Side-chain substitutions in a minibinder for an Arachis MLP-like protein

A tyrosine, with a broad ring for packing and a hydroxyl for hydrogen bonding, stood on a helix near the C-terminus of MLP-like protein 43 isoform X2 from Arachis. This protein was the target for a minibinder of 94 residues.

Target sequence: MAICGKISVEFAIQIPASKFFHILAKEFHNIQNICERVHGANLHEGDDWHSTDSVKNWTCLVDGKVITCKEKIEAIDEEKKLIKYSLFDGDIGQNYKLFKCNVQVTETNNESASVKWTIEYEKITEDVKTPYGYLEFLEKGTVEVGDHLQKA

Starting binder sequence: SKAPVSARILSLEEYLKLKDPPAKALEEVRFSSPDDDDDVTVSIENLDPDGTIKISMEYPKAAGAKPTPADLSKKIQEEAADFMALALRMRDRR

Modelled complex:
Amino acid sequence: MAICGKISVEFAIQIPASKFFHILAKEFHNIQNICERVHGANLHEGDDWHSTDSVKNWTCLVDGKVITCKEKIEAIDEEKKLIKYSLFDGDIGQNYKLFKCNVQVTETNNESASVKWTIEYEKITEDVKTPYGYLEFLEKGTVEVGDHLQKA
Amino acid sequence: SKAPVSARILSLEEYLKLKDPPAKALEEVRFSSPDDDDDVTVSIENLDPDGTIKISMEYPKAAGAKPTPADLSKKIQEEAADFMALALRMRDRR
Repeated sequence: MAICGKISVEFAIQIPASKFFHILAKEFHNIQNICERVHGANLHEGDDWHSTDSVKNWTCLVDGKVITCKEKIEAIDEEKKLIKYSLFDGDIGQNYKLFKCNVQVTETNNESASVKWTIEYEKITEDVKTPYGYLEFLEKGTVEVGDHLQKA
Repeated sequence: SKAPVSARILSLEEYLKLKDPPAKALEEVRFSSPDDDDDVTVSIENLDPDGTIKISMEYPKAAGAKPTPADLSKKIQEEAADFMALALRMRDRR
């Protein structure tokens, strides 16, 4: 069981919570045009990026390496500003039996929010690295979305 | 700073003795010592007064076994290089 774990990062952004959450909940398809480390994304299944029925393909730069995976939204709670994801197949599926991610966005004041990304994982073998690189990818992407929103 | 009731606090100096490279960014590293046999929690946090970055890790309990202090120290050593590299990269971008 040492192959299972949960890691998280929590940090502030200088963007209103609802404004940032809106990108994730309603404009998720657009982060490939914002985030440097997102090389591409497309729908694999379904026709609505923001529904629990859709499966997305992602090509991303993580730990200096181009990886692929599929992603599905498991739940969106707009009131709590919480989204839960499952990641699978591609490079994720080659290393992890389970890879769940969630984001919690919390208002701190009218102009700022706290963002917490959590990864829950089960490695296929103990030789697989803890997915700190994925956590960094999410943090860097969040900062880039924040910078984009400040320019608009 | 925040600690669970049963938590033990390590100074940065004590933390660095658990791994080779010194932590450049952290003034204090805090470890949680769980009282519960169900879960094992090890948290390493940036305790910067501005509270800008908080990174943590948790382990599920080992089946049928309670981790010893040596087991926790070994796990921290195994993770410390990657964890600290992550923390420093995130801080350097701030």

All structures and binding outcomes described here were predicted by computation, and none was measured in an experiment. Each step made one or more substitutions in the working design, meaning the best binder up to that point, and compared the variant with it. The starting binder had no reliably modelled position on the target.

Step 1. If methionine 57 was changed to threonine, in the binder's third strand, binding was predicted to be comparable. Threonine is shorter, branched and generally well suited to strands, but neither version settled into a dependable position, so there were no contacts to compare. The starting binder remained the working design.

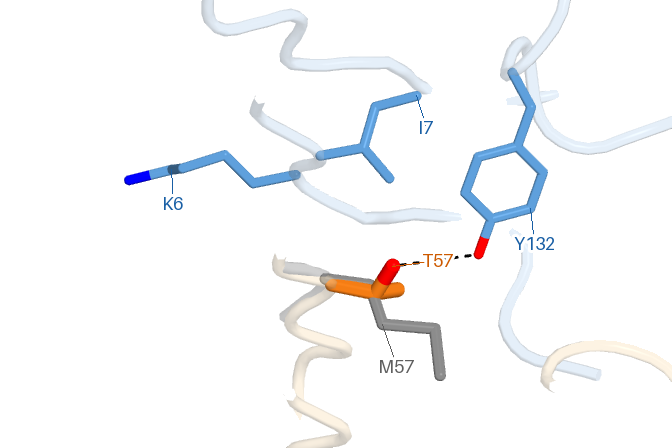
Methionine 57 to threonine, with the old side chain in gray, the new one in orange, and target residues Lys6, Ile7 and Tyr132 in blue. Here and below, any dashes link polar atoms that lie close in one sampled model; some don't hold up in repeat predictions, and the text doesn't count them.

Step 2. Once lysine 54 to arginine, glutamate 79 to leucine and methionine 90 to tyrosine were introduced, the design became a weaker binder in the prediction. The first substitution kept a positive charge on the third strand, while the others removed a negative charge from the second helix and added a ring to it. The binder's placement was still uncertain, so no contact could explain the decline, and all three were discarded.

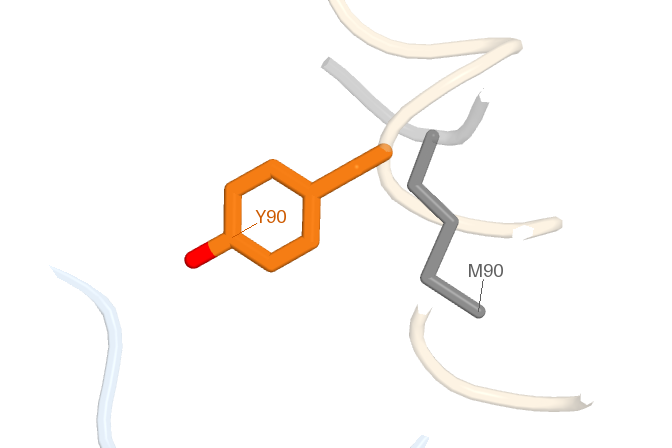
Methionine 90 to tyrosine, with the old binder superimposed on the new pose and no target residue near enough to draw.

Step 3. The complex with the variant carrying lysine 75 to leucine, glutamate 79 to tyrosine and phenylalanine 83 to tryptophan was predicted to hold less tightly than that of the working design. These substitutions stripped charges from the binder's second helix and added aromatic bulk. No trustworthy arrangement emerged to show which was responsible, and none was kept.

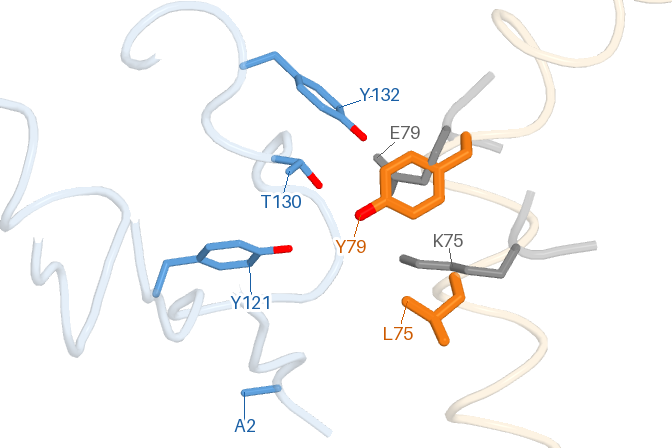
Glutamate 79 to tyrosine and lysine 75 to leucine, with target residues Ala2, Tyr121, Thr130 and Tyr132.

Step 4. If methionine 57 to threonine was combined with lysine 61 to phenylalanine, predicted binding was far better. A well-defined complex appeared, with the binder's third strand paired along the target's N-terminal strand and its second helix against the target's helix. Binder Thr57 lay against target Tyr132 and hydrogen bonded to it, whereas Phe61, in a binder loop, made no consistent contact. Since Thr57 alone had changed little, the phenylalanine was needed for the gain, although the contacts did not show why, or whether it would have sufficed alone. Both substitutions entered the working design.

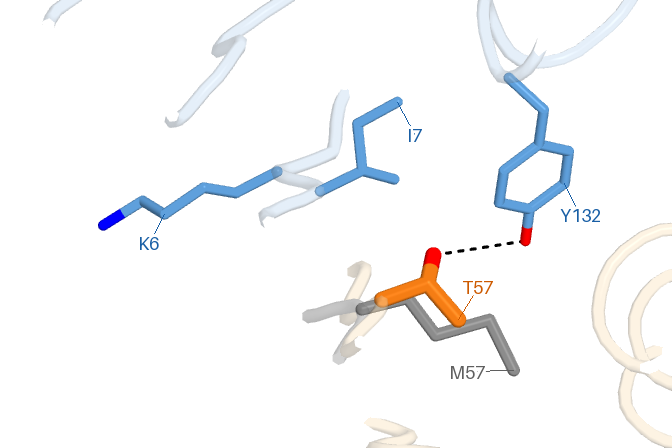
Methionine 57 to threonine, beside target residues Lys6, Ile7 and Tyr132.

Step 5. Once serine 56 to methionine, arginine 93 to methionine and arginine 94 to threonine were introduced, the design was expected to bind more weakly. In the binder's strand, Met56 kept the backbone hydrogen bond to target Ser8 but lost the serine's additional one. At the end of the binder's helix, Arg93 had formed salt bridges with target Glu136 and Glu139, while Met93 merely rested on target Lys140. The terminal Arg94 had reached target Phe11 and Glu139, and threonine held neither. Lost charge pairing was a plausible cause, though the substitutions were not separated. The working design was unchanged.

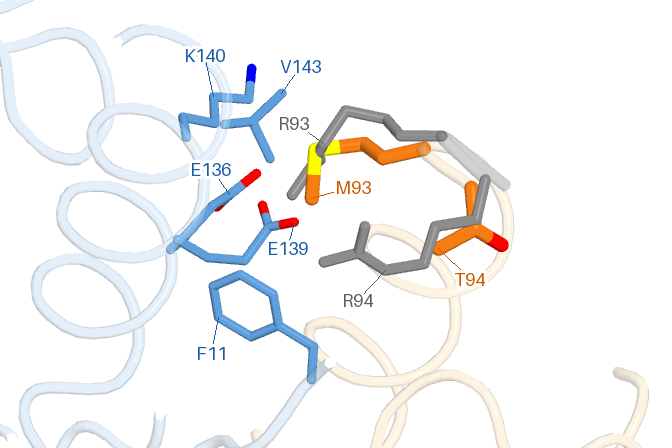
Arginine 93 to methionine and arginine 94 to threonine, with target residues Phe11, Glu136, Glu139, Lys140 and Val143.

Step 6. With isoleucine 55 to proline, phenylalanine 83 to asparagine and arginine 93 to tyrosine, the modelled complex held far less tightly and lost its defined arrangement. Binder Ile55 had lain against target Val9, binder Phe83 against target Tyr132, and binder Arg93 beside the target's glutamates. Proline tends to disrupt strands, asparagine lacks a nonpolar ring, and tyrosine lacks a positive charge, so any of them could have contributed. All were dropped.

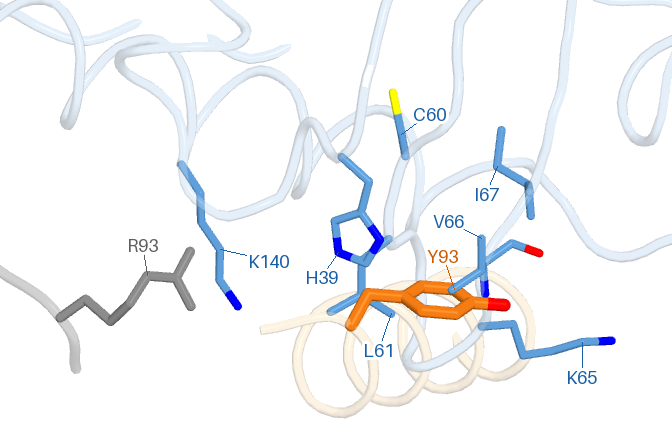
Arginine 93 to tyrosine, with the variant superimposed on the earlier design's pose and target residues including His39, Cys60, Leu61 and Lys140.

Step 7. If tyrosine 59 to serine, arginine 89 to glutamine and arginine 94 to lysine were introduced together, binding was predicted to be much poorer. In the binder's strand, Tyr59 had only grazed target Cys4 and Gly5, while binder Arg89 and Arg94 had formed salt bridges with target Glu136 and Glu139, respectively. Serine removed a ring and glutamine a charge, whereas lysine stayed positive. The variant could not be placed reliably, leaving the cause unresolved, and it was set aside.

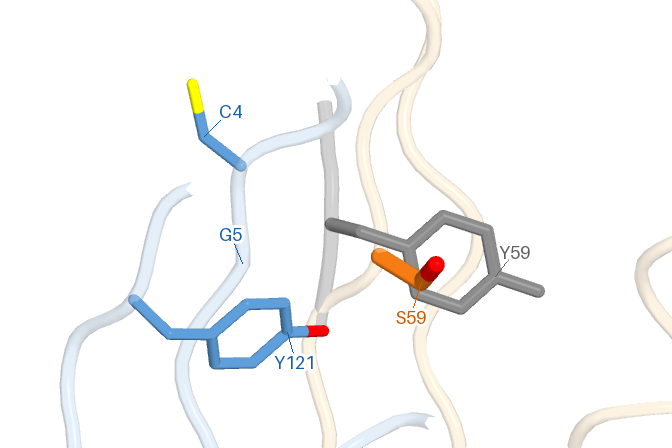
Tyrosine 59 to serine, with target residues Cys4, Gly5 and Tyr121.

Step 8. Once leucine 86 to glutamate was introduced in the second helix, the design became a weaker binder by computation. Leucine had packed against target Tyr132 and Glu136, and glutamate kept only the tyrosine contact. Binder Thr57 also lost its hold on Tyr132, and binder Glu79 exchanged a hydrogen bond with target Thr130 for contacts at the target's N-terminus. A negative charge near target Glu136 probably unsettled a spot better served by a nonpolar side chain. Leu86 was retained.

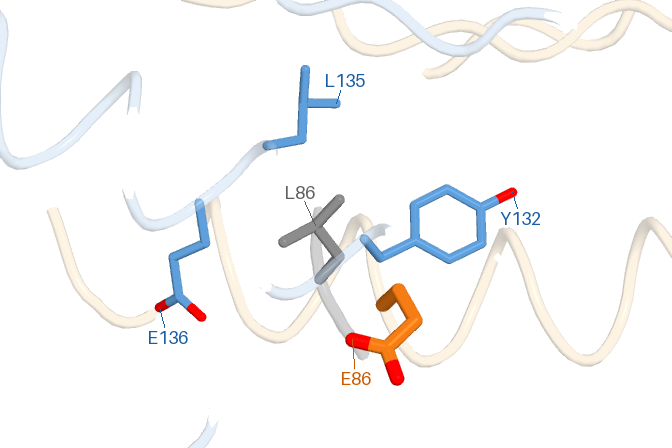
Leucine 86 to glutamate, with target residues Tyr132, Leu135 and Glu136.

Step 9. The complex between the target and the tyrosine 59 to isoleucine variant was predicted to hold more tightly than that of the working design. Where tyrosine had brushed target Cys4 and Gly5, isoleucine lightly met target Ala2, Cys4 and Tyr121, and binder Phe61 now settled against Ala2. A compact, branched, nonpolar side chain may have suited the strand and let the adjoining loop approach the target. Ile59 was carried forward.

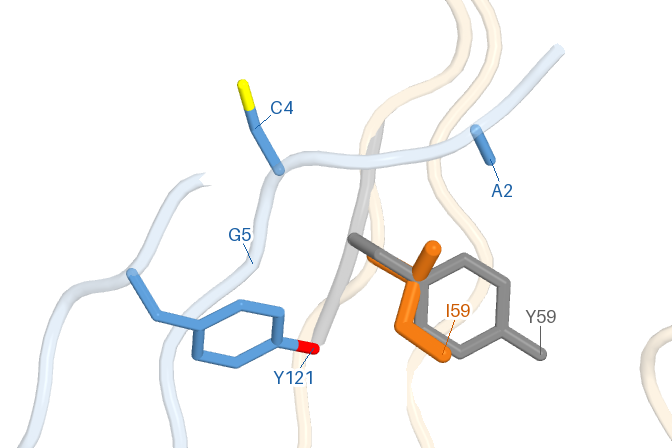
Tyrosine 59 to isoleucine, with target residues Ala2, Cys4, Gly5 and Tyr121.

Step 10. If isoleucine 55 to valine was paired with methionine 90 to isoleucine, expected binding was about the same. The shorter Val55 only skimmed target Ser8 and Val9, where Ile55 had packed against Val9. Binder Met90 had spanned target Val9, Glu136 and Glu139, and Ile90 kept just Glu139. Reduced packing thus seemed tolerable when both side chains stayed nonpolar, but it brought no advantage and the pair was not adopted.

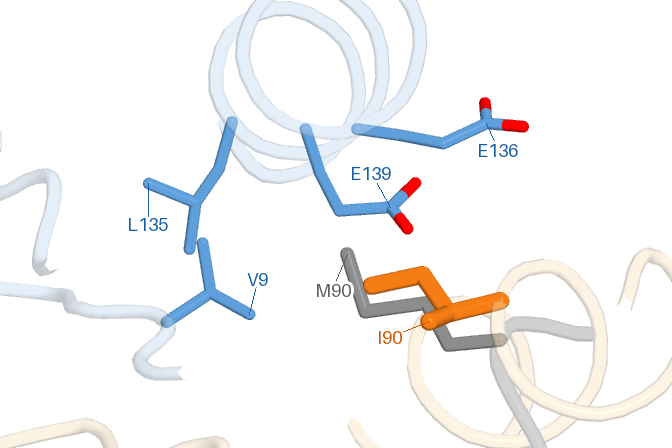
Methionine 90 to isoleucine, with target residues Val9, Leu135, Glu136 and Glu139.

Step 11. Once methionine 90 to glutamine was introduced, the design was predicted to be a far weaker binder. Like isoleucine, glutamine kept contact with target Glu139 and lost Val9 and Glu136, so those losses alone could not account for the result. The likelier cause was a polar amide at a sheltered position between the target's strand and helix. The salt bridge from binder Arg94 to target Glu139 also disappeared. Met90 stayed.

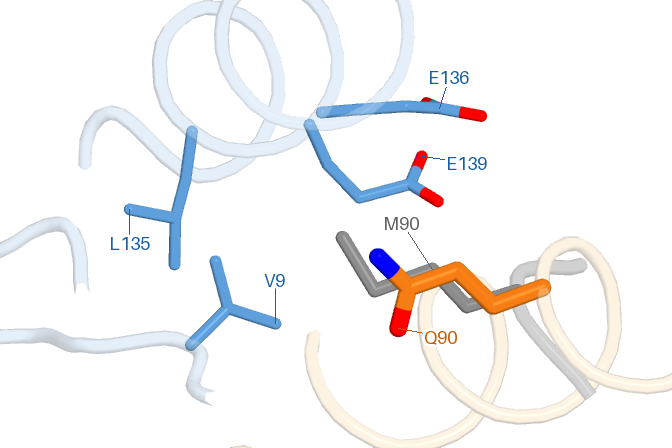
Methionine 90 to glutamine, with target residues Val9, Leu135, Glu136 and Glu139.

Step 12. The complex with the phenylalanine 61 to arginine variant was computed to hold much less tightly than that of the working design. Phenylalanine had rested on target Ala2, but arginine found no lasting partner, and binder Pro60 met Ala2 instead. This was a small change in contacts for so large an effect. Together with the earlier result for lysine, it suggested that this loop position favored a nonpolar ring over a positive charge. Phe61 was kept.

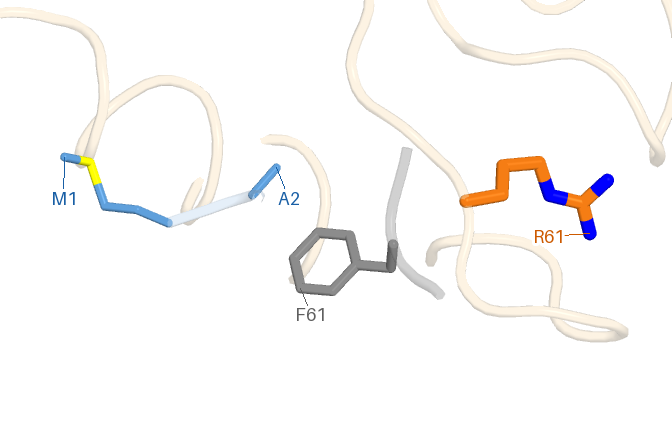
Phenylalanine 61 to arginine, with target residues Met1 and Ala2.

Step 13. If isoleucine 55 to valine, proline 60 to valine and arginine 93 to asparagine were combined, predicted binding was poorer. Binder Val55 made only glancing contact with target Ser8, Val9 and Leu135. In the same strand, Val60 preserved proline's packing on target Cys4 and added a backbone hydrogen bond to it. The short, neutral Asn93, however, gave up the salt bridges to target Glu136 and Glu139 and scarcely reached target Lys140, which may have outweighed the new bond. The working design stood.

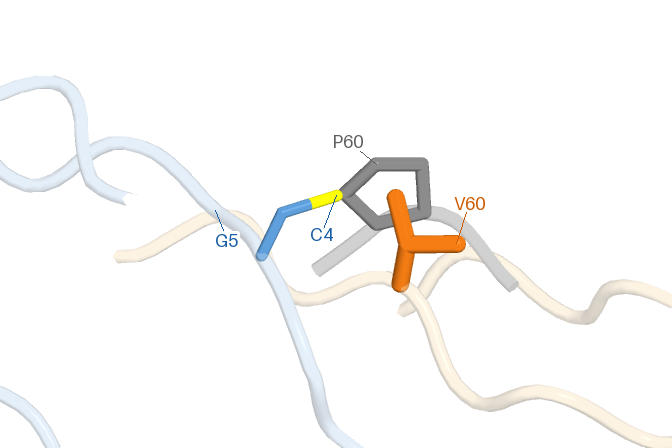
Proline 60 to valine, with target residues Cys4 and Gly5.

Step 14. Once isoleucine 55 to valine and proline 60 to valine were introduced by themselves, the design was modelled as neither a tighter nor a weaker binder. Val55 again loosened the contact with target Val9, while Val60, which has the backbone amide hydrogen that proline lacks, extended strand pairing to target Ile3 and Cys4. This variant differed from the preceding one only in keeping Arg93, which traced that decline to the asparagine and supported a role for the salt bridges. Neither valine was adopted at this step.

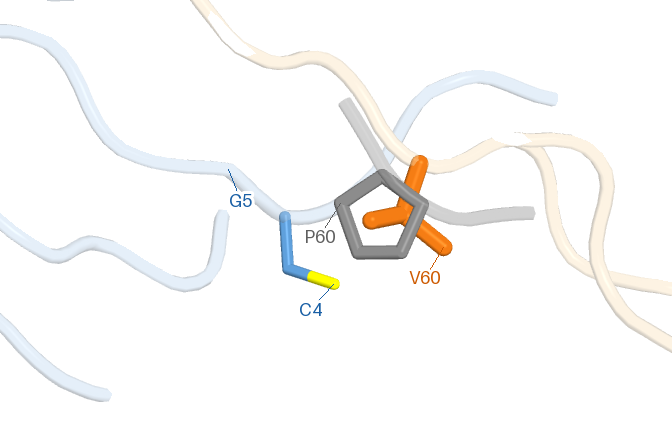
Proline 60 to valine, beside target residues Cys4 and Gly5.

Step 15. With isoleucine 55 to valine, serine 56 to leucine and arginine 94 to histidine, the complex was predicted to hold more tightly than that of the working design. Val55 traded packing on target Val9 for light contact with Ser8, Val9 and Leu135, and Leu56 kept only the backbone bond to target Ser8. His94 replaced the salt bridge to target Glu139 with a hydrogen bond and lay against target Phe11, while binder Arg93 gained packing on Glu139. A closer fit at the binder's terminus may have helped, as may leucine's greater preference for strands, but no substitution was tested alone. All three were kept.

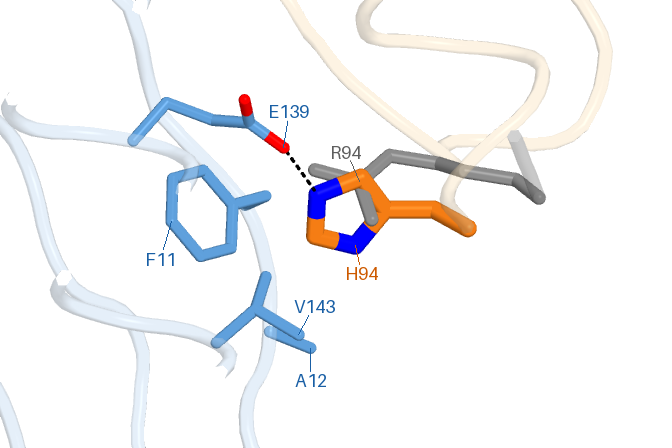
Arginine 94 to histidine, with target residues Phe11, Ala12, Glu139 and Val143.

The design from step 15 was the best overall, with a confidently modelled interface and far better predicted binding than the start. Its new residues were Val55, Leu56, Thr57, Ile59, Phe61 and His94.

Final binder sequence: SKAPVSARILSLEEYLKLKDPPAKALEEVRFSSPDDDDDVTVSIENLDPDGTIKVLTEIPFAAGAKPTPADLSKKIQEEAADFMALALRMRDRH

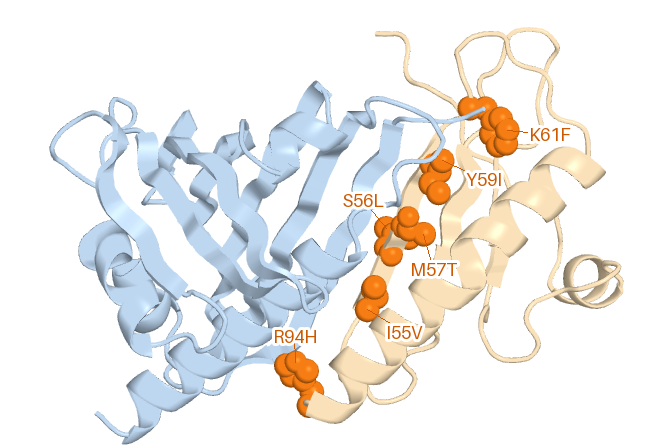
The whole final complex, with the target in pale blue, the binder in pale orange, and the side chains that differ from the start as orange spheres.

The predictions favored a binder that engaged the target's strand and helix together. Binder Lys54, Leu56 and Glu58 paired through their backbones with target Glu10, Ser8 and Lys6, while binder Ile53 covered target Val9 and Phe11. Target Tyr132 was surrounded by hydrogen bonds from binder Thr57 and Glu79 and by packing from binder Asp82, Phe83 and Leu86. Farther along, binder Arg89 and Arg93 supplied positive charge opposite the acidic patch of target Glu136 and Glu139.

The clearest predicted preferences in the binder were for nonpolar side chains at 86 and 90, isoleucine over tyrosine at 59, phenylalanine at 61 and arginine at 93. Valine at 55, leucine at 56 and histidine at 94 were favored only as a group. The predictions argued against a negative charge at 86, a polar amide at 90, a positive charge at 61 and loss of the long, charged side chain at 93. Proline at 55, within the pairing strand, was also suspect, although it was tried only alongside other substitutions.